Student: The target is a prevent-host-death protein from Bacteroidota: MNILEVTSREFRENQKAYFEIVDQGDRVIIKRGKKHSYLLMPIEPKEYKISEGMELKINDAIKEAAEGKTINVKTKERLDELLKSL

The starting design is an 84-residue minibinder: SKEEFEKELEEAGEILDSLSKEFEKGKGSEKYMDLLRYAKALLEAVMKSVKEGESFSESNAEKLKIIRAIESILISELIRLKKQ

The two are predicted to dock like this:
Amino acid sequence: MNILEVTSREFRENQKAYFEIVDQGDRVIIKRGKKHSYLLMPIEPKEYKISEGMELKINDAIKEAAEGKTINVKTKERLDELLKSL
Amino acid sequence: SKEEFEKELEEAGEILDSLSKEFEKGKGSEKYMDLLRYAKALLEAVMKSVKEGESFSESNAEKLKIIRAIESILISELIRLKKQ
Repeated sequence: MNILEVTSREFRENQKAYFEIVDQGDRVIIKRGKKHSYLLMPIEPKEYKISEGMELKINDAIKEAAEGKTINVKTKERLDELLKSL
Repeated sequence: SKEEFEKELEEAGEILDSLSKEFEKGKGSEKYMDLLRYAKALLEAVMKSVKEGESFSESNAEKLKIIRAIESILISELIRLKKQ
């Protein structure tokens, strides 16, 4: 894994090349002046499509699991049994 | 262990597949279908990471926890819909 540091101008002028570099697993740090540095990295598109409302539901479910309140269904066999009993 | 994590990952995937089929039958809310798509995307990311040798990373464990939380939400919703 390589780490490349580039200026904001250099990134702007060669954007495609730097996107391809990070897609391959290397890191690109974009420097803007002397005070600001930004890490360019890929984000899976699906990881941020969830709504705030659903994010809250996920967090509540995690809390319920920690409190022992979740439905104990860890396998497909248990799920099938549960659905038949309804 | 890596083997135990991979087994739990496979079981989570089987549950996600079953939940997808159930929600397609019931014409459930689009927001629950969004949760399914999100959980499947996380599963694919974890499986790719495990294939690359990172099975015990904190990131992978957190993603599996999220996947299991989503499964719990969807199972509870299925129970609610079937008791109507």

How does it sit?

Tutor: Every structure and binding effect here is predicted from modelled interfaces, not measured. On binder helix 1, Ile15 rests against target Val73, Lys74 and Thr75. On helix 2, Leu35 meets target Met54 and Ile58. On helix 3, Ala69 and Ile73 cover the target helix around Ala61, while Ile75 contacts target Ile71, Val73 and Leu79.

Student: Does a binder with Ile15Asp, Ser18Phe and Leu42Ala retain, exceed or fall short of the starting binding?

Tutor: It is predicted to fall far short, with no reliable placement on the target. Asp15 may bury a charge where isoleucine fits against the target's loop, but the three mutations cannot be separated.

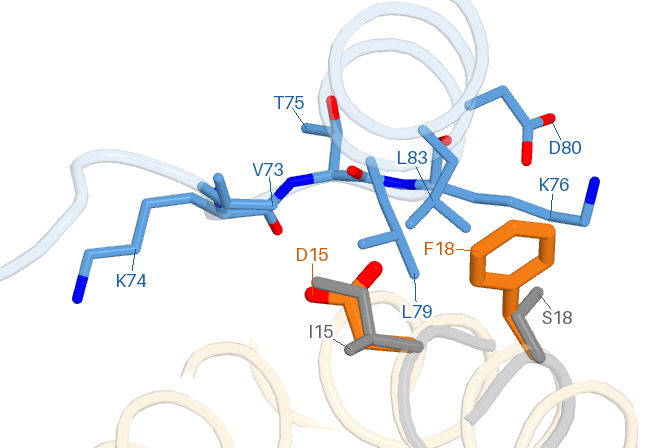
Ile15Asp and Ser18Phe, overlaid on the earlier pose near target Val73 to Lys76 and Leu79, with old side chains gray, new ones orange and target residues blue. Throughout, dashed lines are the polar contacts of just the one model drawn; a bond that most other predictions lack is treated as absent in the text.

Student: What does Lys31Glu do to target engagement?

Tutor: Predicted engagement is stronger, making this the running best. Both side chains contact target Met54 from helix 2, but lysine sits near the positive target Lys57. Glutamate probably relieves that repulsion.

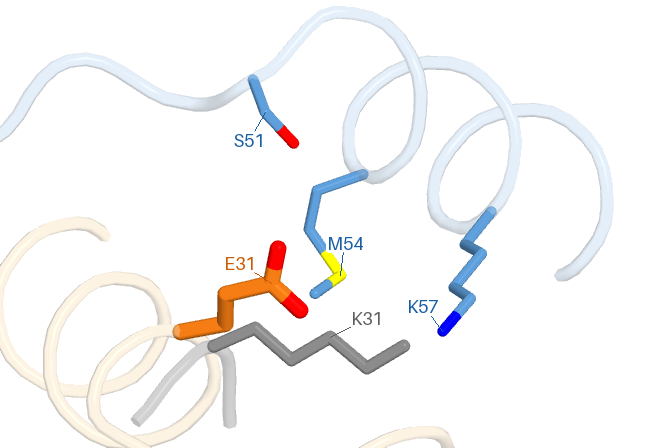
Lys31Glu beside target Ser51, Met54 and Lys57.

Student: Does Glu11Gln reduce the binder's hold?

Tutor: No, the modelled hold is about the same, so the running best stands. Either residue lies against target Thr75, suggesting this helix 1 contact needs no charge.

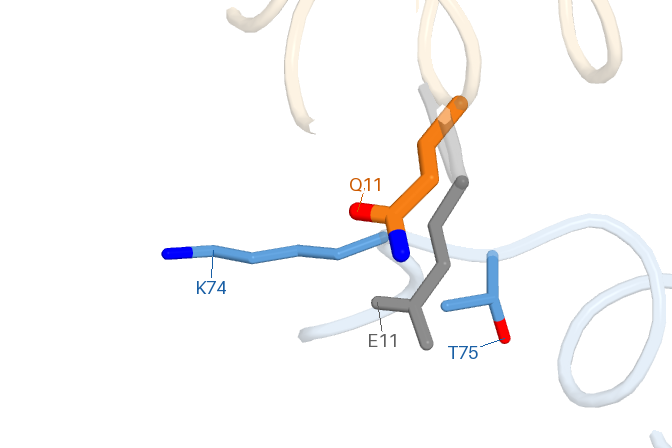
Glu11Gln beside target Lys74 and Thr75.

Student: Is binding preserved, improved or reduced following Ala69Leu?

Tutor: Reduced, in the prediction. Leucine keeps alanine's contacts with target Ala61 and Ile62, but binder Lys65 loses target Ile62. Space may be limited against this helix.

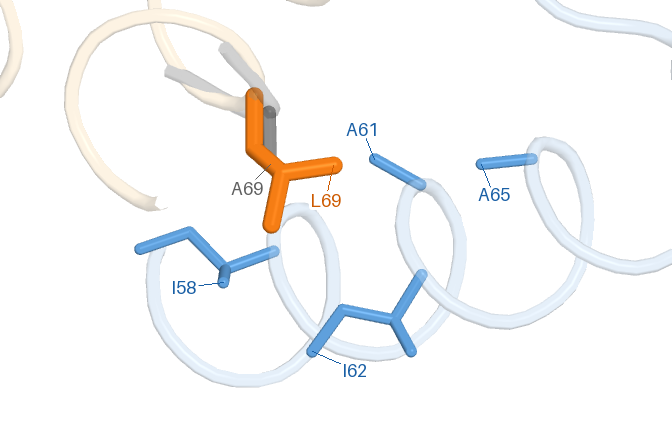
Ala69Leu facing target Ile58, Ala61, Ile62 and Ala65.

Student: How does Ser72Phe compare with the running best?

Tutor: It roughly retains predicted binding and is not adopted. Serine grazes target Thr70 and Ile71, whereas the ring covers both and target Ala61. More contact is not automatically useful.

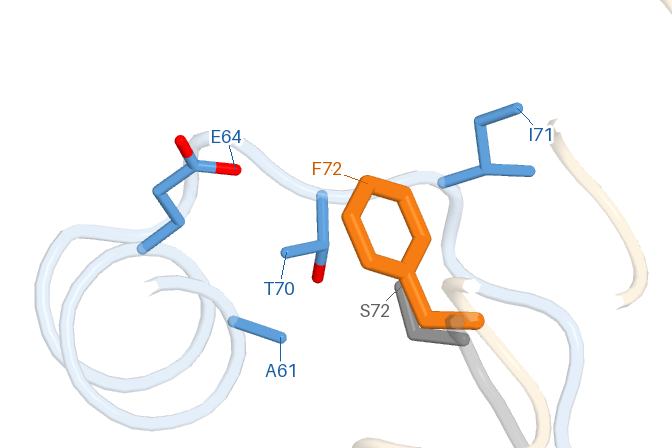
Ser72Phe among target Ala61, Glu64, Thr70 and Ile71.

Student: What consequence does Arg68Asp have for engagement?

Tutor: Little change is predicted, and Arg68 stays. Arginine hydrogen-bonds to the backbone of target Lys74, while aspartate only brushes target Asn72. A new bond from binder Glu11 to the backbone of target Lys76 may compensate.

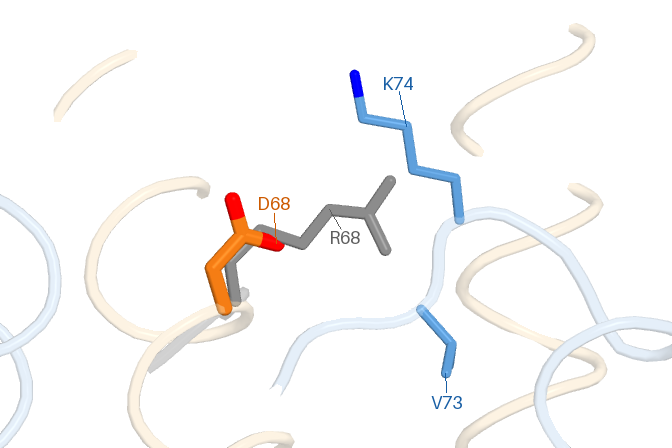
Arg68Asp near target Val73 and Lys74.

Student: Do Arg37Lys, Leu42Val and Ile75His loosen the hold?

Tutor: Yes, the predicted hold is far weaker, and no dependable bound arrangement emerges. Polar histidine plausibly suits the greasy patch of target Ile71, Val73 and Leu79 poorly, though that mutation is not isolated.

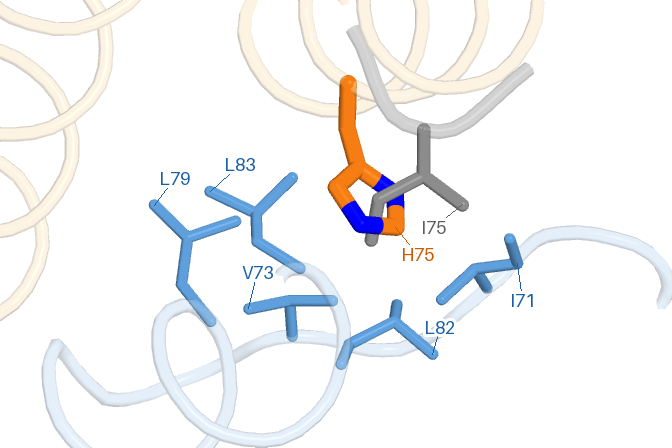
Ile75His with target Ile71, Val73, Leu79, Leu82 and Leu83.

Student: Is binding preserved with Ile15Val, Tyr38Ile, Ser72His and Leu78Ile?

Tutor: It is predicted to be reduced. The shorter Val15 keeps only target Thr75, Ile38 loses target Ile50, and Ile78 withdraws from target Leu83. These losses apparently outweigh His72's closer contact with target Thr70 and Ile71.

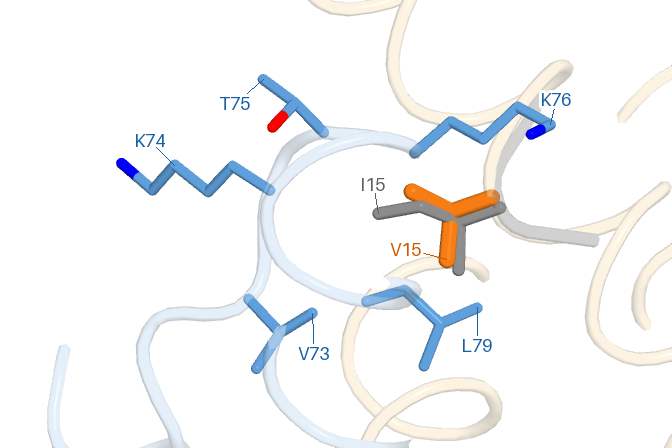
Ile15Val near target Val73 to Lys76, with the old binder overlaid on the new pose.

Student: Does the design with Tyr38Glu, Ile70Leu and Ser76Ala match, exceed or trail the running best?

Tutor: It trails in predicted binding. The binder shifts, and Glu38 trades tyrosine's contact with target Ile50 for target Met41 and a salt bridge to target Arg27. Leu70 still meets target Ile58, while Ala76 loses a faint contact. The salt bridge may not repay the displacement.

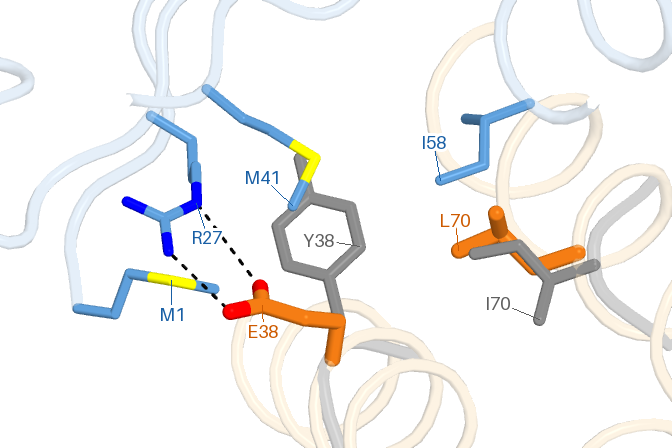
Tyr38Glu and Ile70Leu with target Arg27, Met41 and Ile58, the old binder overlaid on the new pose.

Student: What should Glu11Gln, Arg37Lys, Ala45Ser and Ser49Val do to engagement?

Tutor: Stronger engagement is predicted, and all four join the running best. Gln11 eases away from target Thr75, Lys37 keeps arginine's contact with target Tyr48, and positions 45 and 49 have no lasting target contact. The contacts don't explain the gain.

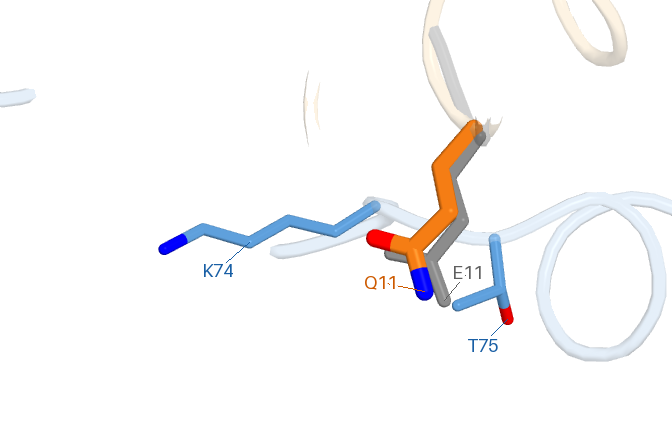
Glu11Gln next to target Lys74 and Thr75.

Student: Do Glu14Asp, Ile15Arg, Glu22Ile and Tyr38Gln weaken the hold?

Tutor: Yes, greatly, in the model. Arg15 hydrogen-bonds to the backbone of target Val73 and Lys74, but binder Arg68 loses that lysine and binder Ile75 that valine. The other mutated positions keep or add contacts. A long, charged residue at 15 may disturb its neighbours.

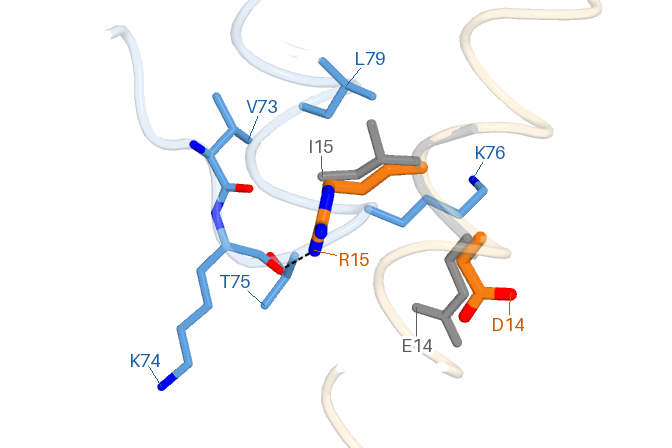
Ile15Arg and Glu14Asp along target Val73 to Lys76 and Leu79.

Student: Is binding preserved, improved or reduced after Glu14Leu, Glu22Arg, Lys65Val and Ala69Ile?

Tutor: Predicted binding is reduced. Leu14 sits closer to target Lys76 and Arg22 keeps target Leu83, while Val65 loses a light touch on target Ile62. Ile69 still meets target Ala61 and Ile62, but as with Ala69Leu, bulk there is a plausible cause.

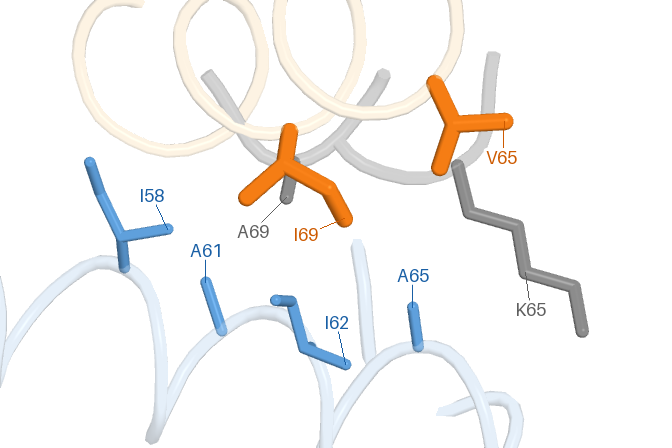
Ala69Ile and Lys65Val facing target Ile58, Ala61, Ile62 and Ala65.

Student: Where do Leu35Phe, Ala69Met and Ile73Phe leave the design against the running best?

Tutor: Far short in predicted binding. The pose moves: Phe35 spreads along the target helix, Met69 reaches target Ala65 and Ala66, and Phe73 gives up target Lys57 and Ile58. Together, the larger side chains probably overfill this face.

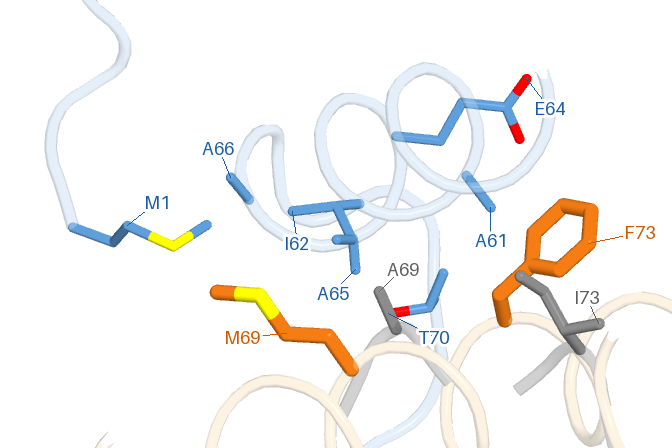
Ile73Phe and Ala69Met near target Ala61, Ile62, Glu64, Ala65 and Ala66.

Student: What is expected of Glu54Ile for engagement?

Tutor: No real change is expected, so it is not carried forward. This binder loop position goes from no stable contact to touching target Leu39, apparently too peripheral to matter.

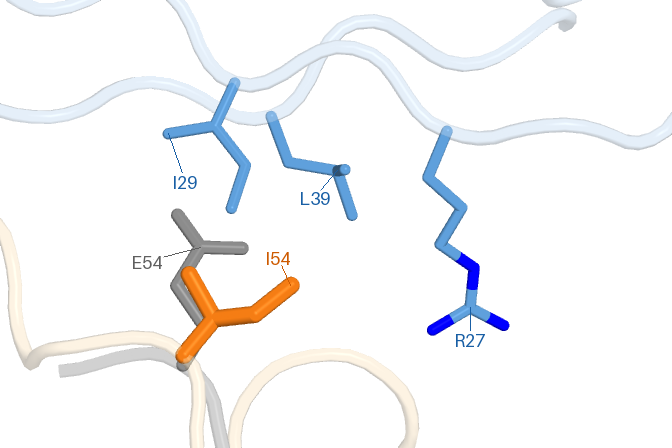
Glu54Ile near target Arg27, Ile29 and Leu39, with the old binder overlaid on the new pose.

Student: Do Glu14Leu, Ile70Thr and Ser72Gln reduce the hold?

Tutor: No, the predicted hold becomes firmer, giving a new running best. Leu14 settles against target Lys76, and Thr70 keeps target Ile58. Gln72 reaches further than serine, contacting target Thr70 and Ile71 and hydrogen-bonding to the latter's backbone. Binder Gln11 also bonds to the backbone of target Lys76, and binder Ile73 gains target Met54. Pairing with exposed loop backbone may help, but no single mutation can take the credit.

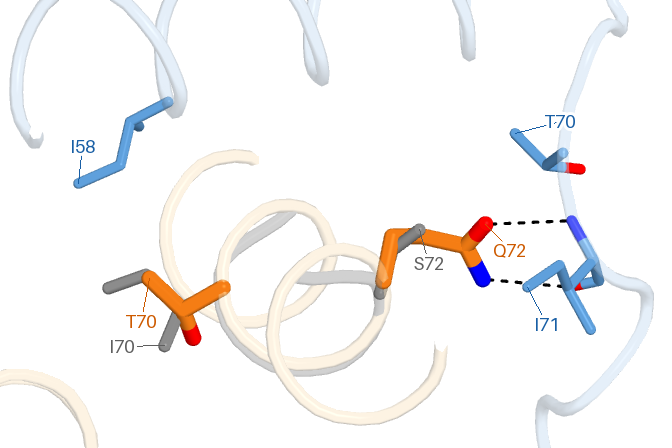
Ser72Gln and Ile70Thr with target Ile58, Thr70 and Ile71.

Student: Do Leu42Ile, Val50Pro and Lys51Glu preserve, improve or reduce binding?

Tutor: They improve predicted binding and enter the running best. None of these positions contacts the target steadily, before or after. However, binder Asp34 and Tyr38 gain target Tyr48, and Asp34 bonds to the backbone of target Lys49. The mutations may reseat helix 2 indirectly, perhaps through a stiffer loop.

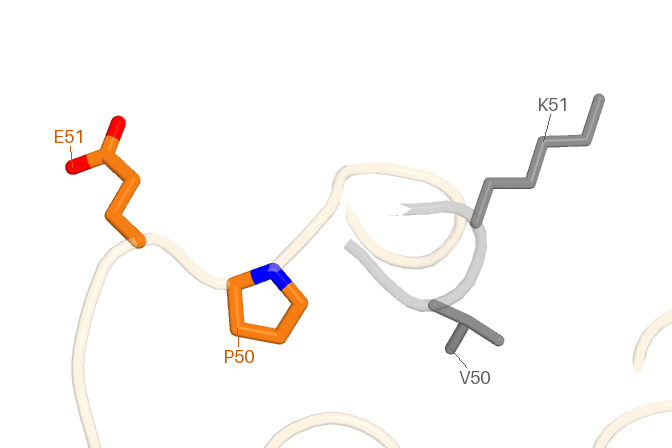
Val50Pro and Lys51Glu, with the old binder overlaid on the new pose and no target residue near enough to draw.

Student: Does Ile73Ala retain the binding of the running best?

Tutor: It is predicted to fall far short. Isoleucine spans target Met54, Lys57, Ile58 and Ala61, while alanine holds none of them, and some helix 2 contacts go too. This lone mutation points to Ile73 as a hydrophobic anchor.

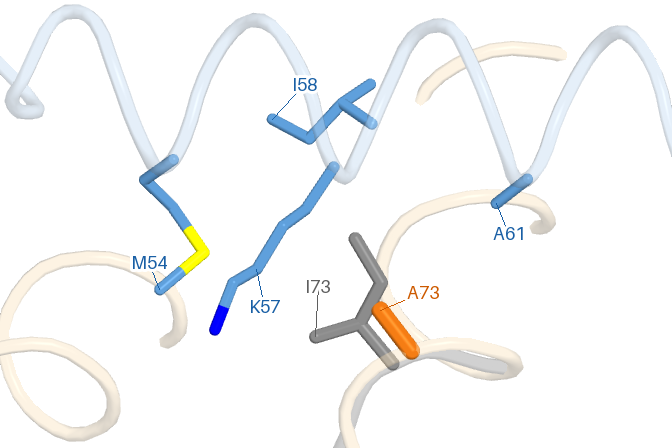
Ile73Ala opposite target Met54, Lys57, Ile58 and Ala61.

Student: What follows for engagement from Ile15Leu, Asp34Ile, Ile66Ala and Ser76Tyr?

Tutor: Weaker engagement is predicted. Leu15 keeps isoleucine's partners, Ala66 stays marginal, and Tyr76 leans on target Ile71. But Ile34 cannot make aspartate's bond to the backbone of target Lys49, and binder Gln11 and Leu14 lose target Lys76. Those losses may outweigh the added nonpolar contact.

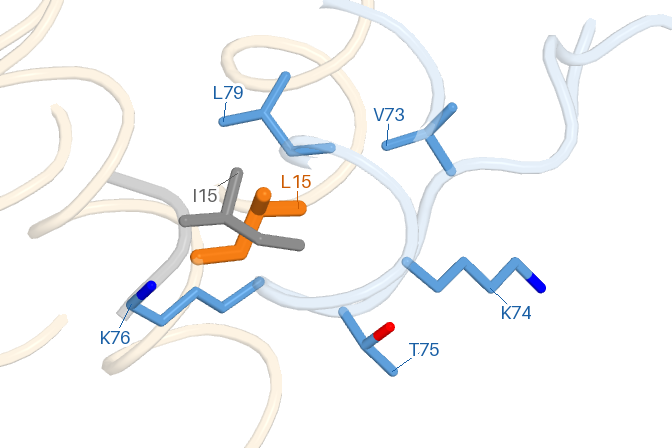
Ile15Leu against target Val73 to Lys76 and Leu79.

Student: Which design is best overall?

Tutor: The one carrying Glu11Gln, Glu14Leu, Lys31Glu, Arg37Lys, Leu42Ile, Ala45Ser, Ser49Val, Val50Pro, Lys51Glu, Ile70Thr and Ser72Gln. Its interface is confidently modelled, and its predicted binding is far better than the start's: SKEEFEKELEQAGLILDSLSKEFEKGKGSEEYMDLLKYAKAILESVMKVPEEGESFSESNAEKLKIIRATEQILISELIRLKKQ

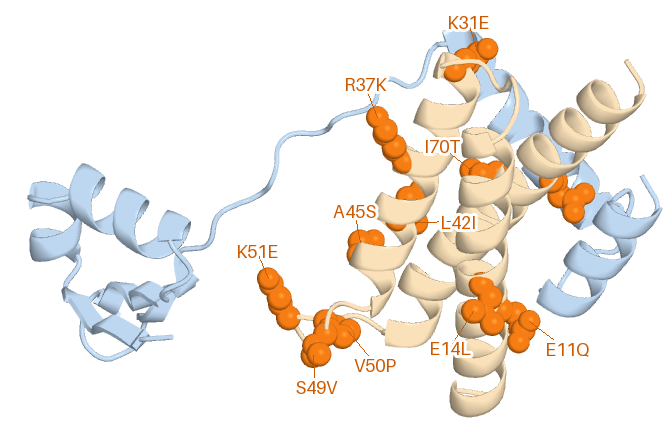
The final complex, with the target pale blue, the binder pale orange and side chains that differ from the start as orange spheres.

Student: What does this target want from a binder?

Tutor: The predictions favor a closely fitted hydrophobic centre: binder Ile73 and Leu35 against target Met54 and Ile58, with a small Ala69 alongside. They also favor keeping binder Ile15 and Ile75 against target Val73 and Leu79, and Tyr38 against target Tyr48 and Ile50, though that evidence comes from combined mutations.

Around the centre, they favor glutamate over lysine at binder position 31, near target Lys57. The best design also has polar side chains that reach target backbone, including Gln11, Asp34 and Gln72.

They disfavor shrinking Ile73 or enlarging Ala69, and designs with charged or polar residues at binder positions 15 or 75 fare especially badly. Extra contacts seem to bring little when they displace the ones already there.